User: The target is a JmjC domain-containing protein from Tremellales.

Target sequence: MSLRLSRAAFKASIGVQELGHHLVQSKLPFPLHFGRELVSHWSALTTWTLDDDLEGLKRDVGIDKSVEVELGKKGRGYLDKETSRVSMPFGLFIDAFLLNRIPSGSSATEIPSAYLAQSDILDSSPGLLDRIPPLEQYESGPQASLYRRTMWIGPKGSFTPFHRDPYHGIYTQILGNKTFHLVPPSAAKDLKLSTNPLQKNTSTVPSPVSEYFSTQSPSAEGEIQIERRRGDHLSDTTDALIEALRCDGSCVAQLGPGQSVLIPEGWYHSAEGGDGPGVGVNAWFR

Starting minibinder: SLADEMIDFLKEANSVPPEKRDEKGPKIAEIILKYYASPNREEIMAEFLEKLRELVKEKKEANA

Predicted structure:
């Protein structure tokens, strides 16, 4: 069984007034996929690279900076019940989990995955502000107010389950690739939301979309075709996910370095890291 | 071993409330500088990750 997913509408960039108009139109604001022009002035795009084993990033954050990391099973989301939050030095986190300096072998699949998720390190590291200065677009909401910026740093295959936020968001990828699946607020009934107060507005779907579907041939013409995988996990969960992805307006954004996605307030979204380490920054605004 | 020191530090740092973890700054700096100065960093990292895996496994079994 196959589905056609629309790509999020693409723009090379957007100005403050145009974004503001988009967010306050009488019809439902929808996600936008931005090209590299939006953040072409961010020096992080040339500083935080694998060419120097992330030495630029380690220097800008500080190798001795204590960071909160979610440790869990590879392929599971950072909110999975088997994850543990652990504080560790940033240099240790980068070397252990992003640079993958472990000899390949029998223990590779048993080593925990780690994700630095929703981290507030921007608040305490002035060097980061020079690398990723705030965008004027963050003041495009009706209240003209940037609420918070967070960093998202992890190894290949990092996963955030479907959830919604009470803010407009612009997520920008700096290193690596990330795929967002976005569904409108009306899809809430199809996402099997958690009743746990600590995880409200988060789906209980335990795995990324790519575990349930394989991408067919690449589509450059505004759509991606995906096909339901064979296997034992064909279930009520897979059926529910199909219904959410079929909702009018549901879309996908595949971000490379320097690309961004607008996630309007109330839209549910999930995120999957690509084949290598990822670094990104999210900004919530109103 | 340095890997043991790194594991012991993680246990200690994560046994205090989050608001007190910044008080471990000098110890964090000491440990991370020892790691980066080591000529055998890859061996230390491999040992650390093996011990971390066992620590996570022990926690999971204790909660079962």
């Amino acid at each position: 069984m196959s589905l056609r997913l629309s790509r999020a509408a693409f723009k090379a960039s957007i100005g403050v007034q145009e974004l503001g108009h988009h967010l306050v139109q009488s019809k439902l604001p929808f996600p936008l996929h931005f090209g590299r022009e939006l953040v072409s002035h961010w020096s992080a795009l040339t500083t935080w690279t694998l060419d120097d084993d992330l030495e630029g990033l380690k220097r800008d954050v500080g190798i001795d900076k204590s960071v909160e990391v979610e440790l869990g099973k590879k392929g599971r989301g950072y909110l999975d019940k088997e994850t543990s939050r652990v504080s560790m030095p940033f240099g240790l986190f980068i070397d252990a989990f992003l640079l993958n300096r472990i000899p390949s072998g029998s223990s590779a699949t048993e080593i925990p995955s780690a994700y630095l998720a929703q981290s507030d390190i921007l608040d305490s590291s002035p060097g980061l502000l020079d690398r990723i200065p705030p965008l004027e677009q963050y003041e495009s909401g009706p209240q003209a107010s940037l609420y918070r910026r967070t960093m998202w740093i992890g190894p290949k295959g990092s996963f955030t389950p479907f959830h919604r936020d009470p803010y407009h968001g612009i997520y920008t990828q700096i290193l690596g690739n990330k795929t967002f699946h976005l569904v409108p607020p009306s899809a809430a009934k199809d996402l099997k939301l958690s009743t746990n107060p600590l995880q409200k507005n988060t789906s209980t779907v335990p795995s990324p979309v790519s575990e349930y579907f394989s991408t067919q041939s690449p589509s450059a013409e505004g759509e991606i075709q995906i096909e339901r995988r064979r296997g034992d996990h064909l279930s009520d969960t897979t059926d529910a996910l199909i219904e959410a992805l079929r909702c009018d307006g549901s879309c996908v954004a595949q971000l490379g370095p320097g690309q961004s996605v607008l996630i309007p307030e109330g839209w549910y979204h999930s995120a999957e890291g690509g084949d290598g380490p990822g670094v990104g920054v999210n900004a919530w605004f109103r | 071993s340095l890997a043991d020191e790194m594991i012991d530090f993680l246990k200690e740092a994560n046994s205090v409330p989050p608001e007190k973890r910044d008080e471990k700054g000098p110890k964090i700096a000491e440990i991370i500088l020892k790691y980066y100065a080591s000529p055998n960093r890859e061996e230390i990292m491999a040992e650390f990750l093996e011990k971390l895996r066992e620590l996570v496994k022990e926690k999971k079994e204790a909660n079962a």

All structures and binding effects here are predictions rather than measurements, and may be mistaken.

The first mutant is Y36N, in binder helix 2. Y36 hydrogen-bonds to the target's K58, D95 and G91 backbone and lies against I63. What happens?

Reply: The edit is predicted to destabilize the complex, so Y36 stays. N36 only grazes target D95, the binder shifts, and its I32 loses several contacts. Asparagine is probably too short to replace both the ring's packing and the hydroxyl's reach.

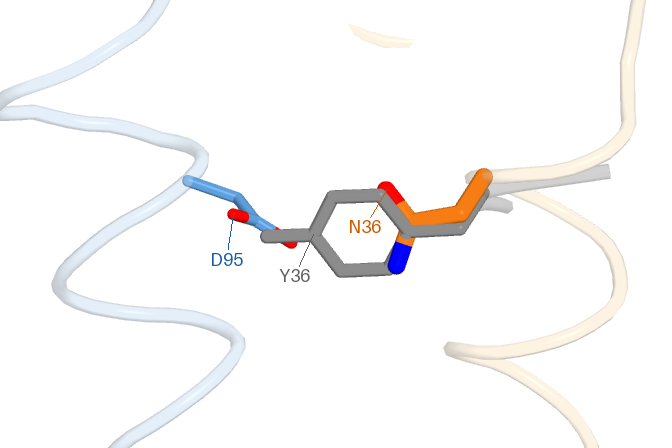
Y36N near target D95, with the old binder overlaid on the new pose: old side chain gray, new one orange, target residues blue. These views use one predicted model apiece and draw its polar contacts as dashes; only those that persist from model to model count as bonds in the text.

User: What about I32L? This helix 2 isoleucine rests against target I63, D64, P89, G91 and L92.

Reply: It ranks better and becomes the best design so far. L32 keeps those contacts except G91. Leucine's different branching may suit this largely nonpolar patch, though the contacts alone don't explain the gain.

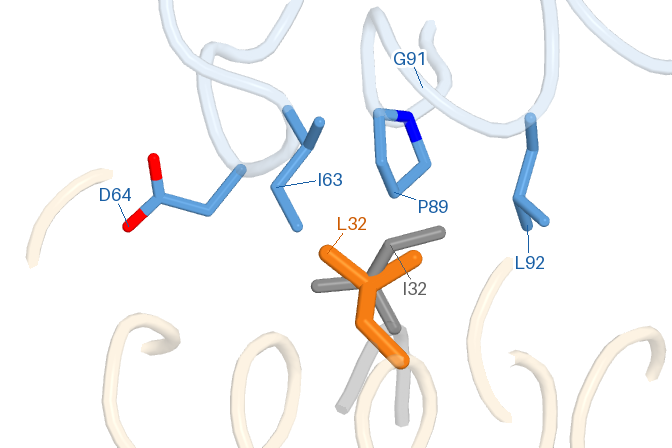
I32L among target I63, D64, P89, G91 and L92.

User: Suppose A29R is added, also in helix 2. A29 has no consistent contact with the target.

Reply: That comes out ahead in the prediction and is carried forward. R29 lies along target I63 and D64 and forms a salt bridge with D64. Reaching an acid that alanine cannot likely outweighs the packing that binder L32 loses.

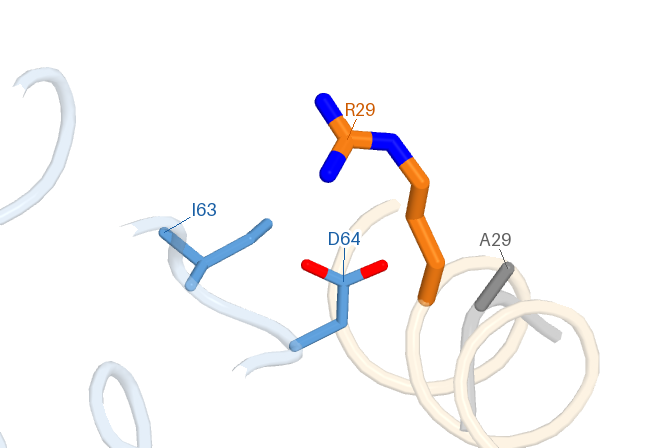
A29R beside target I63 and D64.

User: And D22P? In helix 2, D22 pairs with target K65 and hydrogen-bonds to the S66 backbone.

Reply: The mutant ranks about level with the best design so far, and D22 stays. Proline gives up both interactions and merely brushes target S66, suggesting that they contribute little or that new contacts elsewhere compensate.

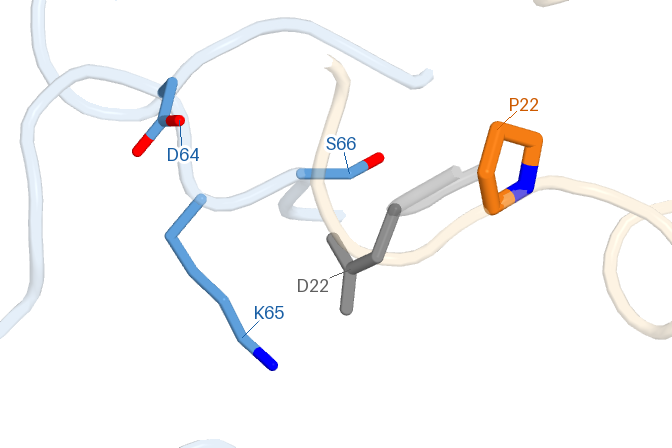
D22P with target D64, K65 and S66.

User: In helix 3, A46 makes faint contact with target I102. How does A46S fare?

Reply: The prediction hardly moves, so the edit is left out. Serine sits more fully against I102, but a small polar group probably gains little from a hydrophobic neighbor.

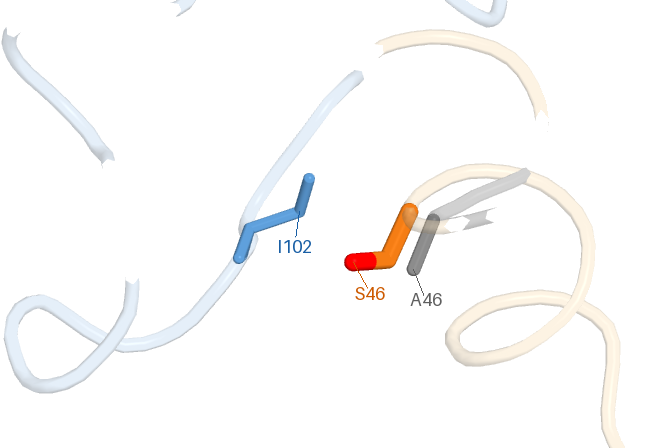
A46S next to target I102.

User: What does F9L do in helix 1, where the ring leans on target P89?

Reply: It is neither superior nor inferior by the score, and F9 remains. Leucine scarcely reaches P89, while binder A13 and R21 make new contacts with target S87, which may offset the loss.

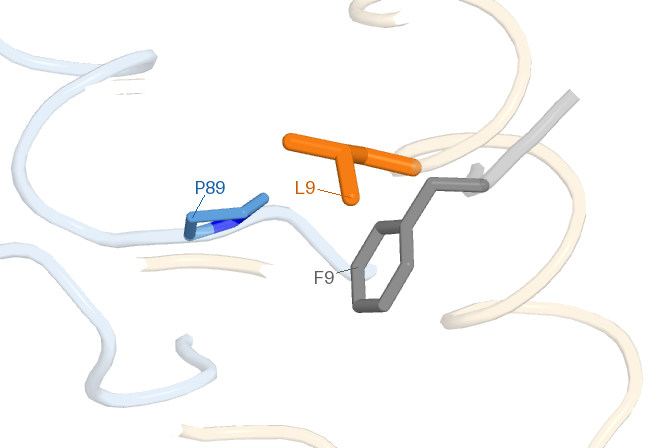
F9L next to target P89.

User: Next is R21Q. R21, in helix 2, forms a salt bridge with target E68 and touches S87.

Reply: The two rank about equally, so R21 is retained. Glutamine hydrogen-bonds to target S66 instead, and one polar contact apparently substitutes for another.

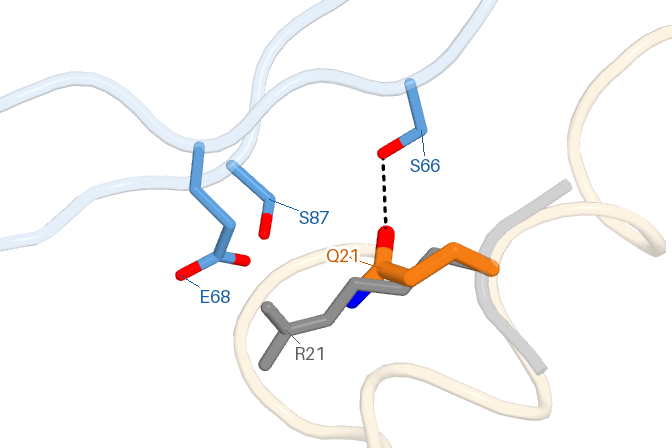
R21Q with target S66, E68 and S87.

User: I28, in helix 2, sits against target D64 and P89. What about I28A?

Reply: This edit is predicted to stabilize the complex and joins I32L and A29R in the best design so far. A28 still meets both residues, while binder L32 gains target G91 and L92, and binder Y35 gains target D95. A smaller side chain may let the helix settle closer.

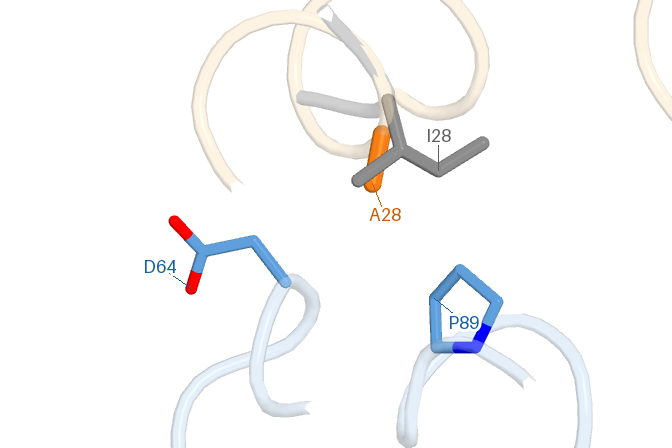
I28A facing target D64 and P89.

User: How about V56L in helix 3? The valine just skims target L71 and S84.

Reply: It makes no appreciable difference to the ranking and is not kept. Leucine reaches target L71 and P112, but binder L52 loses target F97, and binder K59 its bond to the target's R85 backbone. The extra bulk seems only to trade contacts.

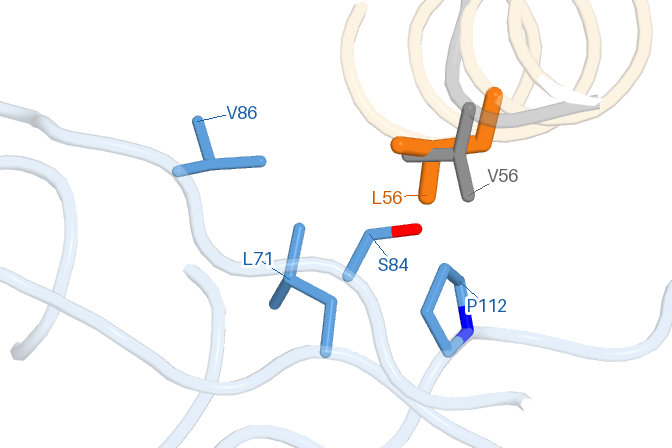
V56L among target L71, S84, V86 and P112.

User: R53E reverses a charge in helix 3, where R53 lies against target T109 and P112. Does that matter?

Reply: The prediction is essentially unchanged, and R53 stays. E53 sits near the like-charged target E110, while binder L49 picks up target I102. Water may screen the repulsion beside this loop.

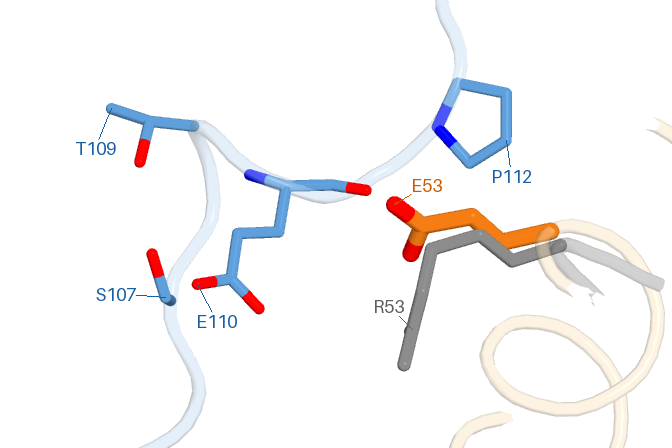
R53E near target S107, T109, E110 and P112.

User: And N14E in helix 1? N14 touches target S87 and hydrogen-bonds to its backbone.

Reply: It comes out about even, so N14 remains. Glutamate also bonds to that backbone, which may be why the added charge is tolerated.

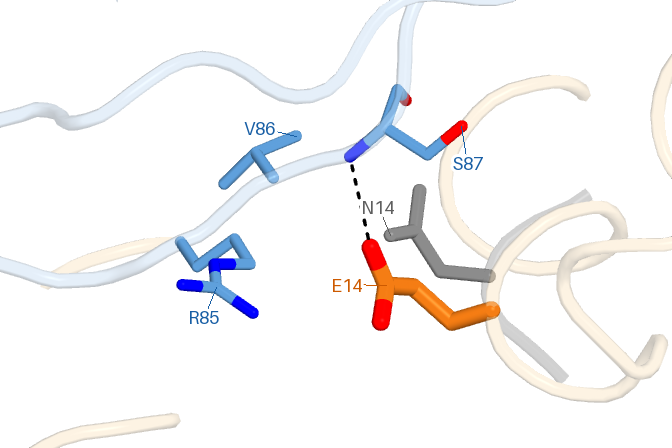
N14E alongside target R85, V86 and S87.

User: Back in helix 2, A28 contacts target D64 and P89. What follows from A28M?

Reply: The mutant falls far behind the best design so far, which keeps A28. Methionine holds only P89. Binder D22 loses its links to target K65 and S66, and binder L32 loses target G91. With alanine ahead of both isoleucine and methionine, space here is probably tight, and a long side chain may push the helix away.

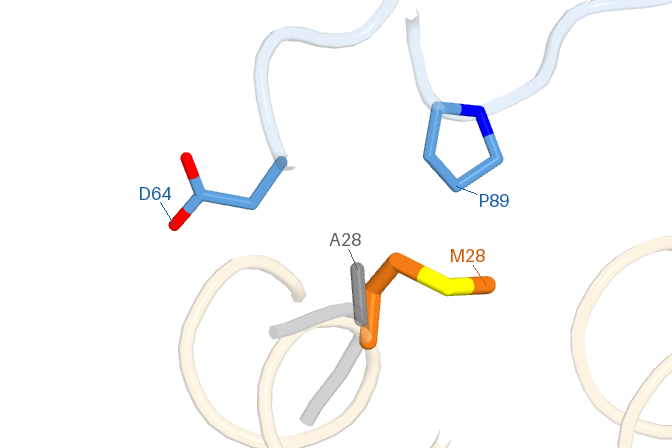
A28M facing target D64 and P89.

User: G25, in the same helix, is only just in touch with target D64. What about G25Q?

Reply: It ranks much the same and is set aside. Glutamine rests against D64, but other contacts disappear, including the hydrogen bond from binder Y36 to target D95. The changes plausibly cancel.

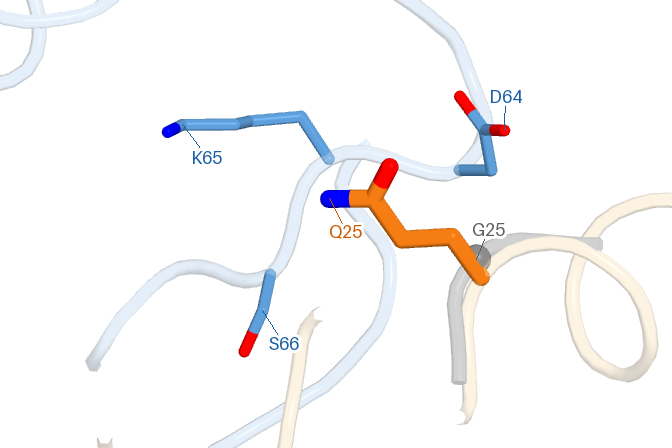
G25Q near target D64, K65 and S66.

User: What of K60H in helix 3, where K60 forms a salt bridge with target E82?

Reply: Predicted stability is about the same, and K60 stays. Histidine touches E82 without the charge pairing, so that bridge seems dispensable.

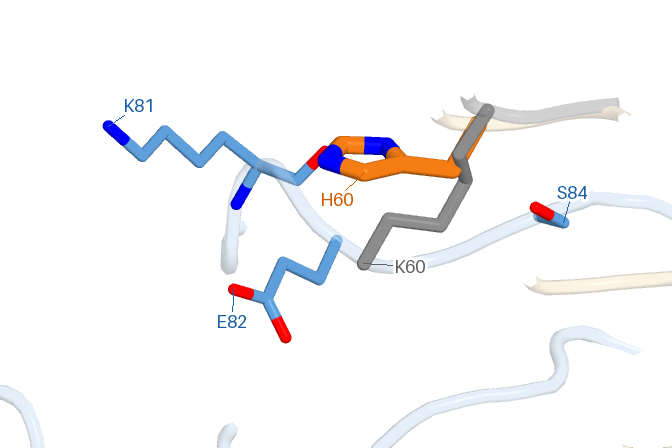
K60H with target K81, E82 and S84.

User: Which design ranks best overall?

Reply: The one carrying I28A, A29R and I32L. It ranks far better than the start, and its interface is predicted with confidence.

Its sequence: SLADEMIDFLKEANSVPPEKRDEKGPKAREILLKYYASPNREEIMAEFLEKLRELVKEKKEANA

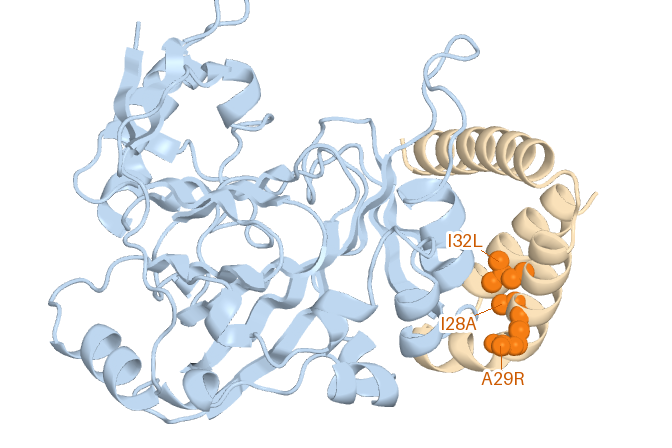
The whole final complex, target pale blue and binder pale orange, with I28A, A29R and I32L as orange spheres.

User: What does this target want from a binder?

Reply: The clearest preferences lie in binder helix 2. The predictions favor a small residue at 28 against target D64 and P89, arginine at 29 to pair with D64, leucine at 32 against target I63, G91 and L92, and tyrosine at 36 to reach target D95.

Nonpolar side chains flank this helix in the model. Binder M6, L10 and F48 cover target M88 and L92, while binder M45, L49 and L52 cover the patch around target F97 and I102, though no mutant tests their importance.

The salt bridges from binder positions 21, 22 and 60 each appear replaceable, and the edits at 9, 14, 25, 46, 53 and 56 change little. What the predictions disfavor is shortening Y36 to asparagine or placing bulk at 28, especially methionine.